HypA is a hydrogenase maturation factor, one of a family of proteins that help deliver nickel to hydrogenases. The version targeted here came from a Candidatus Bathyarchaeota archaeon, and the site of interest lay along its N-terminal helix and C-terminal beta strand.

Target sequence: MLHEFSTAQTIIETIIKVAEKHNAKCVTEVNLEIGALTLLNIEQLTFSLKVLSEKTIVEGAKFKINYTPVKLKCLKCGYENIVKAEELNYEWPEFVFQFKCLKCGSKEVEAVEGKSCIIKDIKIKV

Starting minibinder, 63 residues: QNKLPEGEEYYYVIKAELDEDGNVTKLSIYVYAEGSTTPYKEYSWDESDGITFDEALDKAAAQ

Computed backbone of the complex, before any changes:
């Protein structure tokens, strides 16, 4: 999908920009956490990252990629709960998932984690 | 943390958070001396610091 490729392109460009500012000779490992609400396919993202890293200082790096589950916070009562990535996969592309608080039933809930892509760490050789 | 490749006296751990549009919103850089578990240098930035990501990268590199 185009979303995975554009996300992978931004990740690779960010890694290169940071690594080159620190005089890196190569990047050896990249650890990513992908918010479950991004709906990115990890297998397709990994493939895109490997392709886009070719002939760059990221070529040959090990990619470790995991989902970050959704953390919901109730705006009415403050209760927080976790929704795992596998609970989301089948409904997201065609329908905005409506969450509600498990404690008070309010529909006024906010996803406070699980919406972003995080470069958790990279390891470089200088 | 596995033992890192030998090559220089230092190694880097770089963390970045991206928004939906692919813009970096947070950056943390930790530099470790060989054999150390405590960072020799650290740099942190987010958008609330009032400078751009590119400006933050320049500041981090100047340390």
């Amino acid at each position: 999908m185009l979303h995975e490729f554009s996300t992978a392109q931004t990740i690779i460009e960010t890694i290169i920009k940071v690594a080159e500012k620190h005089n890196a000779k190569c990047v050896t490992e990249v650890n990513l956490e992908i918010g479950a609400l991004t709906l990115l396919n990890i297998e397709q993202l990994t493939f895109s990252l490997k392709v886009l890293s070719e002939k760059t200082i990221v070529e040959g790096a090990k990619f470790k990629i995991n989902y970050t589950p959704v953390k919901l916070k109730c705006l009415k009562c403050g209760y927080e709960n976790i929704v795992k990535a596998e609970e989301l996969n089948y409904e997201w592309p065609e329908f905005v998932f409506q969450f509600k608080c498990l404690k008070c039933g309010s529909k006024e809930v906010e996803a406070v984690e699980g919406k972003s892509c995080i470069i958790k760490d990279i390891k470089i050789k200088v | 943390q596995n033992k890192l490749p030998e090559g220089e006296e230092y190694y880097y751990v770089i963390k970045a958070e991206l928004d939906e549009d692919g813009n970096v919103t947070k950056l943390s850089i930790y530099v470790y001396a060989e054999g150390s578990t405590t960072p020799y240098k650290e740099y942190s930035w987010d958008e609330s610091d009032g400078i751009t990501f590119d400006e933050a990268l320049d500041k981090a590199a100047a340390q």

All structures and binding outcomes here were predicted by computer, not measured. Each design was made from, and compared with, the best one so far, called the reference. The first reference was the starting binder, which could not be placed reliably on the target.

## Design 1: positions 8 and 14

The binder received valine in place of Glu8, in its first strand, and threonine in place of Ile14, in the following loop. Expected affinity stayed about the same. The binder's placement remained uncertain, and neither edit was kept.

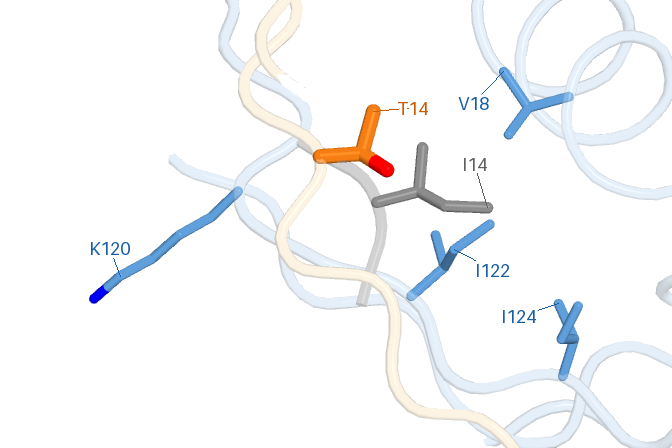
Threonine (orange) in place of binder Ile14 (gray), with target Val18, Lys120, Ile122 and Ile124 in blue. These views use one predicted model apiece and draw its polar contacts as dashes; some don't hold up in repeat predictions, and the text doesn't count them.

## Design 2: positions 12 and 29

Next came proline in place of Tyr12 and leucine in place of Ile29, in the binder's first and third strands. The pair was expected to reduce affinity and was dropped. There were no reliable contacts to interpret, though proline lacks a backbone NH and may have disrupted strand pairing.

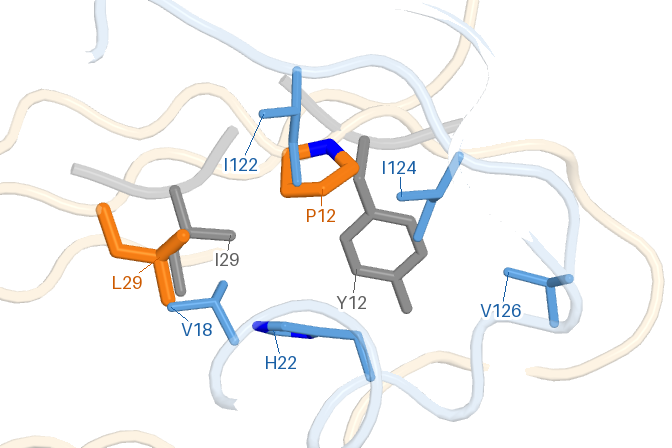
Proline and leucine in place of binder Tyr12 and Ile29, near target His22, Ile122 and Ile124.

## Design 3: positions 4 and 7

This design put methionine in place of Leu4, in the binder's opening loop, and serine in place of Gly7, in its first strand. With little change in expected affinity and still no dependable placement, it was set aside.

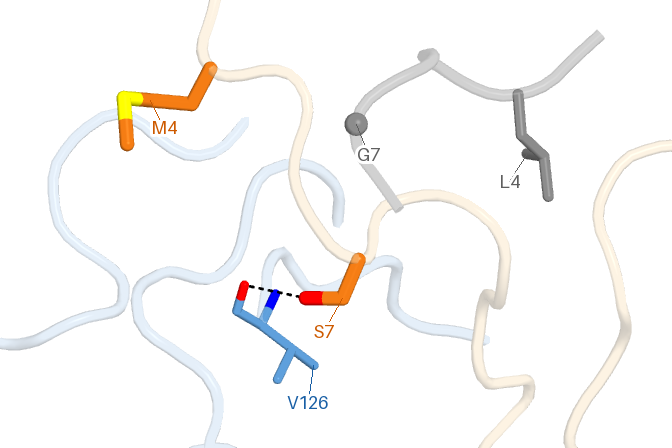
Methionine and serine in place of binder Leu4 and Gly7 near target Val126, with the old binder overlaid on the new pose.

## Design 4: positions 4, 8 and 18

The binder took histidine in place of Leu4, serine in place of Glu8 and, in its second strand, methionine in place of Leu18. Predicted affinity hardly moved, so the reference stood. A defined complex did emerge: binder His4 grazed target Val126, Ser8 hydrogen-bonded to that residue's backbone, and Met18 rested on target Thr10, Ile11 and Cys117.

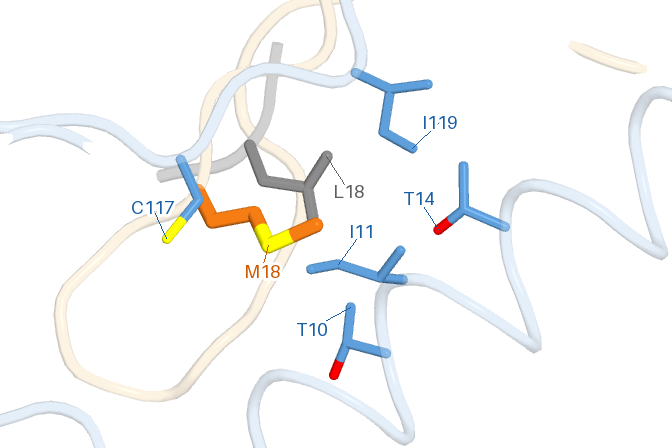
Methionine in place of binder Leu18, near target Thr10, Ile11 and Cys117.

## Design 5: positions 7 and 16

The edits were aspartate in place of Gly7 and threonine in place of Ala16, in the binder's first and second strands. They were expected to leave affinity much as it was, gave no trustworthy complex and were discarded.

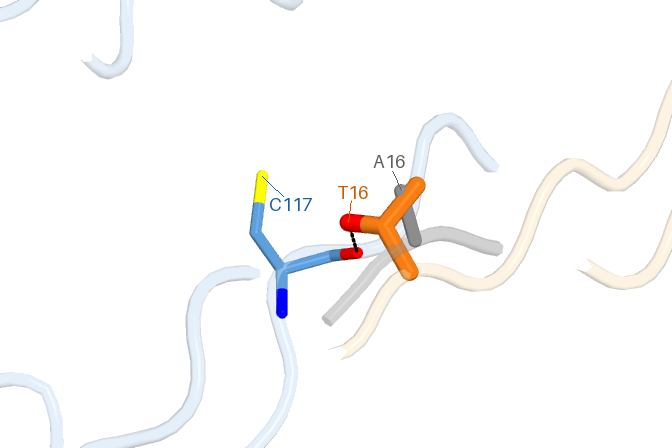
Threonine in place of binder Ala16 near target Cys117, with the old binder overlaid on the new pose.

## Design 6: positions 12 and 18

The binder's first two strands received leucine in place of Tyr12 and isoleucine in place of Leu18. This design was expected to enhance affinity and became the reference.

Binder Leu12 nestled against target His22, Ile122 and Ile124, while binder Ile18 met target Thr10, Ile11 and Cys117. Their backbones hydrogen-bonded to target Ile122 and Cys117, respectively, pairing the two proteins strand to strand. Leucine may fit this largely nonpolar patch better than bulky tyrosine, and beta-branched isoleucine favors strands, but neither edit was tested alone.

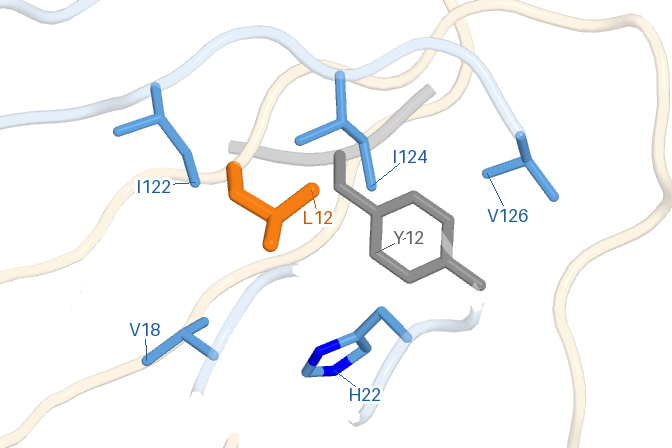
Leucine in place of binder Tyr12, near target His22, Ile122 and Ile124.

## Design 7: positions 10, 21 and 29

Here the binder had aspartate in place of Tyr10, tyrosine in place of Asp21 and histidine in place of Ile29. Tyr10 had paired with target Ile124 and covered it and Val126, Asp21 had sat in a loop without a partner, and Ile29 had leaned on target His22.

Expected affinity was essentially unchanged, and the edits were dropped. Binder Asp10 lost the pairing and most packing, and Tyr21 found no partner. A hydrogen bond from His29 to target His22, with new packing elsewhere, may have compensated.

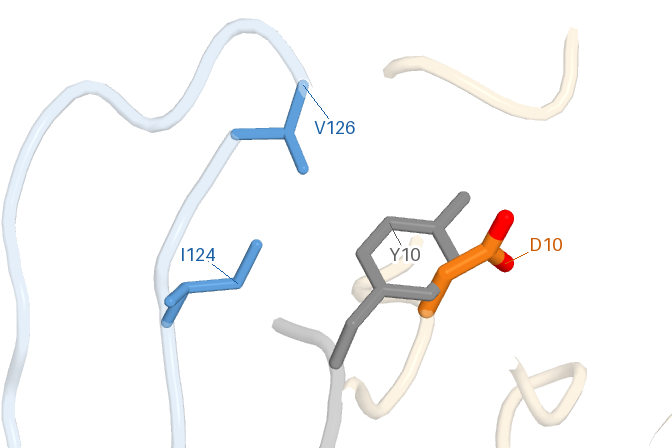
Aspartate in place of binder Tyr10, near target Ile124 and Val126.

## Design 8: positions 11 and 14

The binder took arginine in place of Tyr11, which had hydrogen-bonded to target Asp121, and leucine in place of Ile14, which had touched target Val18 and Ile122. Together they were expected to enhance affinity, and both entered the reference.

Binder Leu14 kept a backbone bond to target Lys120 and now lay against target Ile119 and Ile122. Binder Arg11 made only glancing contacts, and salt bridges to target Lys123 disappeared, so the contacts did not readily explain the gain.

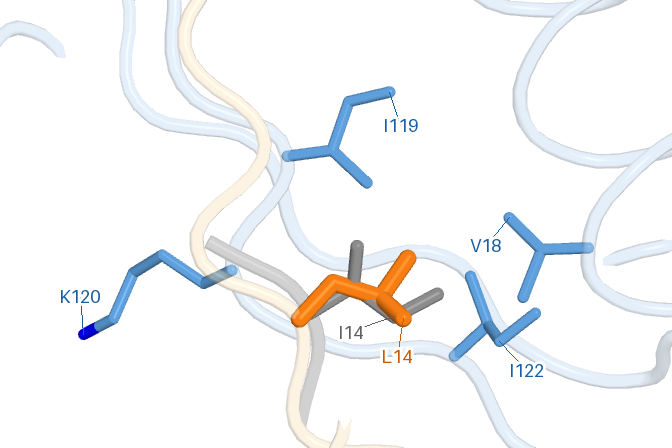
Leucine in place of binder Ile14, near target Val18, Ile119, Lys120 and Ile122.

## Design 9: positions 4, 11 and 29

This binder combined phenylalanine in place of Leu4, tyrosine in place of Arg11 and leucine in place of Ile29. Leu4 had contacted target His22 and Val126, Arg11 had skimmed the target strand, and Ile29 had met target His22.

A reduction in affinity was expected, so none was kept. Binder Phe4 reached target Ile124 and Tyr11 regained its hydrogen bond, but binder Leu29, Leu12 and Leu57 had less contact with the target helix, which perhaps outweighed those gains.

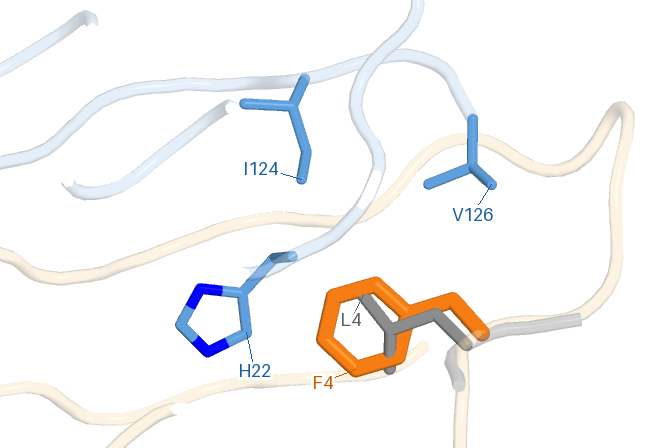
Phenylalanine in place of binder Leu4, near target His22, Ile124 and Val126.

## Design 10: positions 15 and 31

The binder's second and third strands received arginine in place of Lys15, which had brushed target Ile119 and Lys120, and serine in place of Val31, which had brushed target His22. The pair was expected to reduce affinity sharply and was rejected.

Those light contacts persisted, while binder Tyr10, Ile18 and Leu57 each lost some packing. Polar serine may have unsettled the binder's own core, though the edits were not separated.

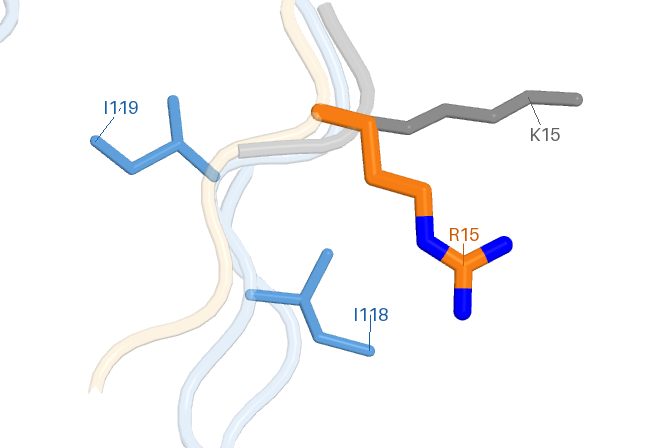
Arginine in place of binder Lys15, near target Ile118 and Ile119.

## Design 11: positions 17 and 20

Next were aspartate in place of Glu17, a binder strand residue hydrogen-bonded to target Ser116, and leucine in place of Glu20, a loop residue grazing target Leu2 and Lys115. Affinity was expected to fall, and the reference stood. The shorter Asp17 lost the hydrogen bond and Leu20 settled on target Thr38, but which change mattered was unclear.

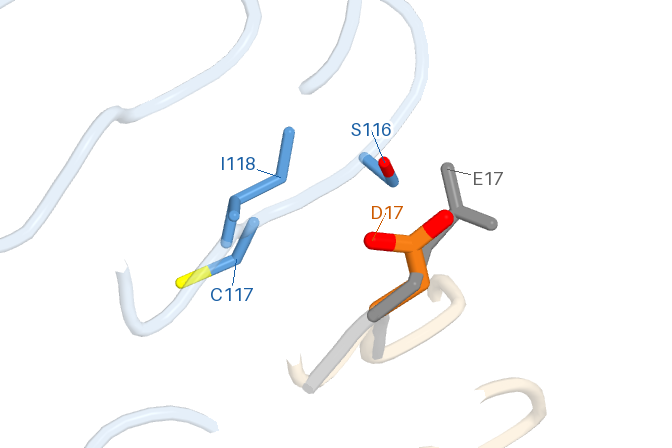
Aspartate in place of binder Glu17, near target Ser116, Cys117 and Ile118.

## Design 12: positions 17 and 41

The binder had valine in place of Glu17, the partner of target Ser116, and asparagine in place of Lys41, a fourth-strand residue just reaching target His22. No real shift in affinity was expected, and neither edit was retained. Asn41 made no lasting contact and Val17 lost the hydrogen bond, suggesting that bond was dispensable.

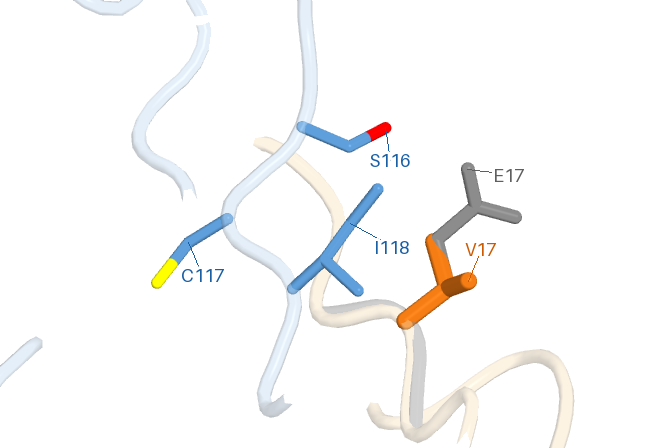
Valine in place of binder Glu17, near target Ser116, Cys117 and Ile118.

## Design 13: positions 14 and 57

This design put lysine in place of Leu14, which had rested on target Ile119 and Ile122, and aspartate in place of Leu57, which had reached from the binder's helix to target Lys17 and Val18. It was expected to reduce affinity greatly and was discarded. The binder could no longer be placed reliably, probably because burying charges against nonpolar surfaces is costly.

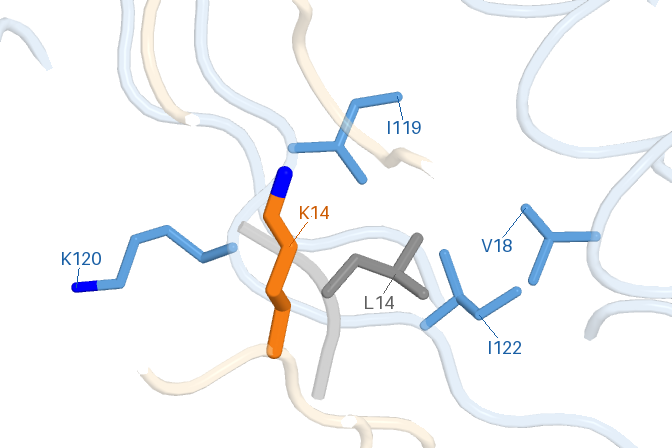
Lysine in place of binder Leu14, near target Val18, Ile119 and Ile122.

## Design 14: positions 7 and 8

The binder took isoleucine in place of Gly7 and valine in place of Glu8, both previously backbone-bonded to target Val126. The edits were expected to reduce affinity and were dropped.

Val8 kept its bond, but Ile7 traded its own for contact with target Lys125, and binder Leu4 and Glu6 lost their packing. In this bound arrangement, glycine's flexibility may have helped the chain wrap around the target's end.

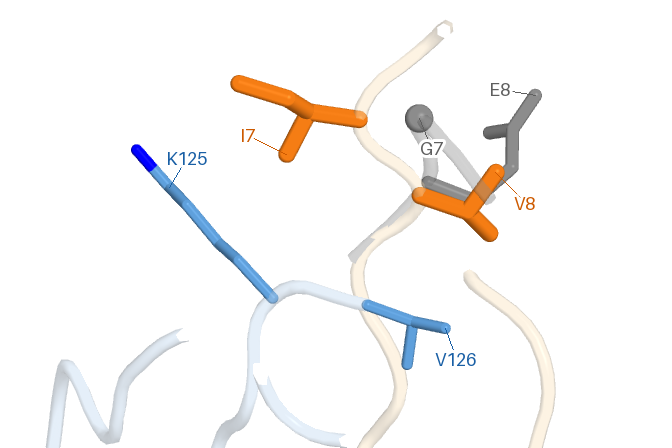
Isoleucine and valine in place of binder Gly7 and Glu8, near target Lys125 and Val126.

## Design 15: positions 8 and 41

The binder received glutamine in place of Glu8, a backbone partner of target Val126, and arginine in place of Lys41, which had grazed target His22. Enhanced affinity was expected, making this the reference. Both positions kept the same contacts, leaving the gain unexplained.

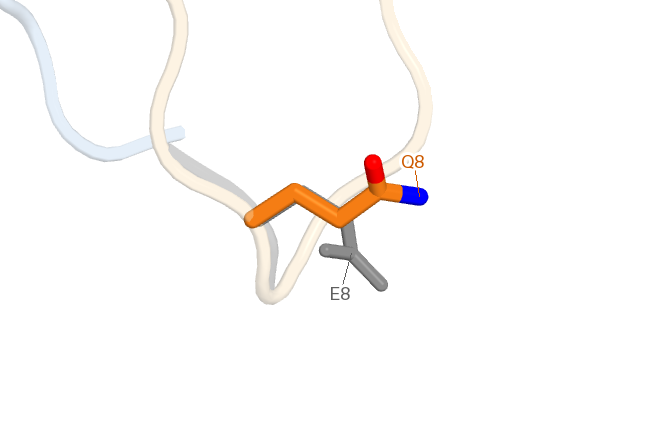
Glutamine in place of binder Glu8, with no target residue close enough to draw.

## Design 16: positions 16, 24 and 30

This binder carried isoleucine in place of Ala16, isoleucine in place of Val24 and alanine in place of Tyr30. Ala16 had paired with and touched target Ile119, loop residue Val24 had skimmed target Thr10 and Thr14, and third-strand Tyr30 had no consistent target contact.

The trio was expected to enhance affinity greatly and was carried forward. Ile16 kept alanine's contacts, and both isoleucines pressed on target Thr14. The larger side chains plausibly filled space beside the target helix, although Ala30 could have contributed indirectly.

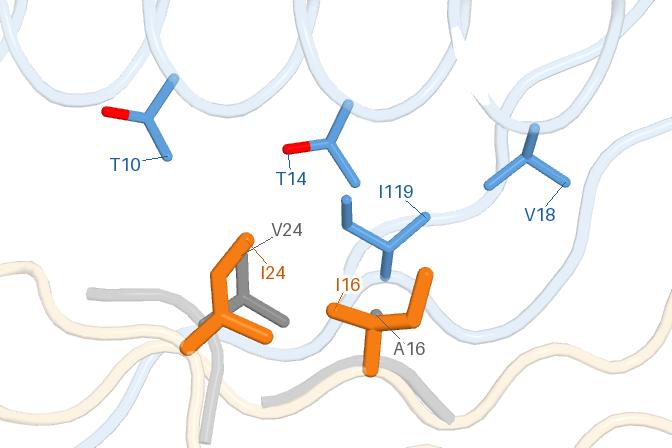
Isoleucines in place of binder Ala16 and Val24, near target Thr10, Thr14, Val18 and Ile119.

## Design 17: positions 10, 14 and 60

The binder edits were phenylalanine in place of Tyr10, glutamate in place of Leu14 and arginine in place of Ala60. Tyr10 had covered target Ile124 and Val126, Leu14 had met target Val18 and Ile122, and helical Ala60 had brushed target His22.

A large reduction in affinity was expected, and the reference stood. No reliable complex remained. As in design 13, charge at position 14 was a likely cause, though never isolated.

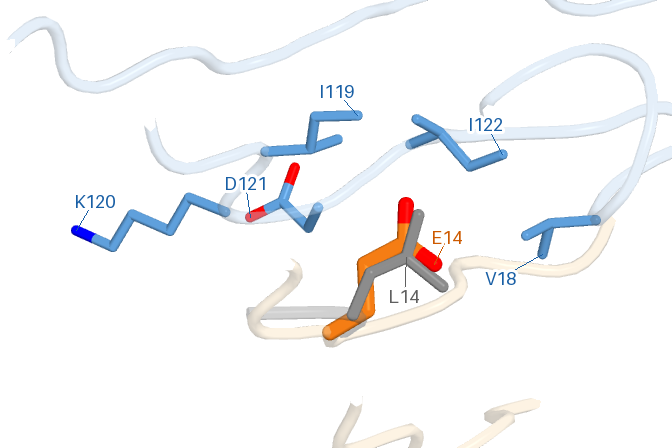
Glutamate in place of binder Leu14, near target Val18, Ile119 and Ile122.

## Design 18: positions 9, 12 and 24

The binder had tryptophan in place of Glu9, glutamine in place of Leu12 and leucine in place of Ile24. First-strand Glu9 had touched target Lys125, Leu12 had met target His22, Ile122 and Ile124, and Ile24 had pressed on target Thr14.

This combination was expected to reduce affinity and was not kept. Trp9 spread over more of the target and Gln12 hydrogen-bonded to target His22, but Leu24 drew back from target Thr14, and binder Lys15 lost its backbone bonds to target Ile119 and Lys120. The added contacts apparently could not offset poorer pairing and fit.

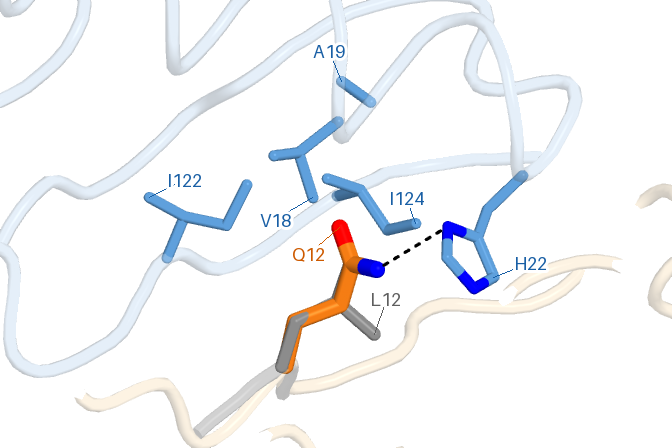
Glutamine in place of binder Leu12, near target His22, Ile122 and Ile124.

## What the predictions favored

Design 16 was the best overall, with far higher expected affinity than the start. It carried Gln8, Arg11, Leu12, Leu14, Ile16, Ile18, Ile24, Ala30 and Arg41.

Final sequence: QNKLPEGQEYRLVLKIEIDEDGNITKLSIAVYAEGSTTPYREYSWDESDGITFDEALDKAAAQ

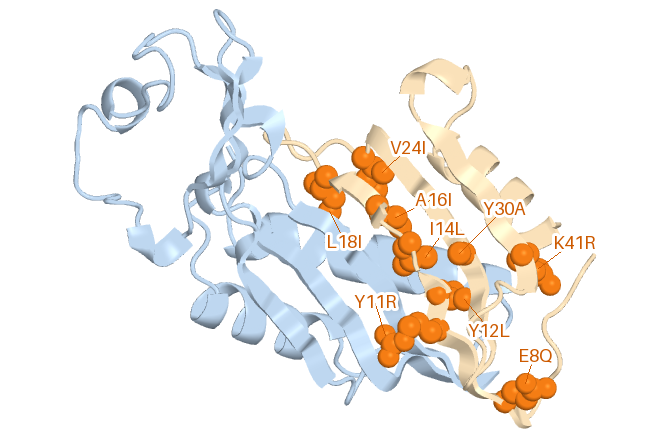
The final complex, with the target pale blue, the binder pale orange and side chains changed from the start as orange spheres.

The predictions favored a binder whose residues 7 to 18 paired, backbone to backbone, along the target strand from Val126 to Cys117. Aliphatic side chains bridged that strand and the target helix: leucines at binder positions 12 and 14, and isoleucines at 16 and 18. Binder Ile24 and Phe53 added packing on target Thr14, and binder Leu57 lay further along the helix. Charges suited the flanks, where binder Arg11, Asp54 and Asp58 formed salt bridges with target Asp121, Lys17 and Lys21, respectively.

Because edits came in groups, the warnings were tentative. The predictions disfavored designs with charge at binder positions 14 or 57, proline or glutamine at 12, isoleucine at 7, or serine at 31. Overall, they favored intact strand pairing backed by snug nonpolar packing against the target helix.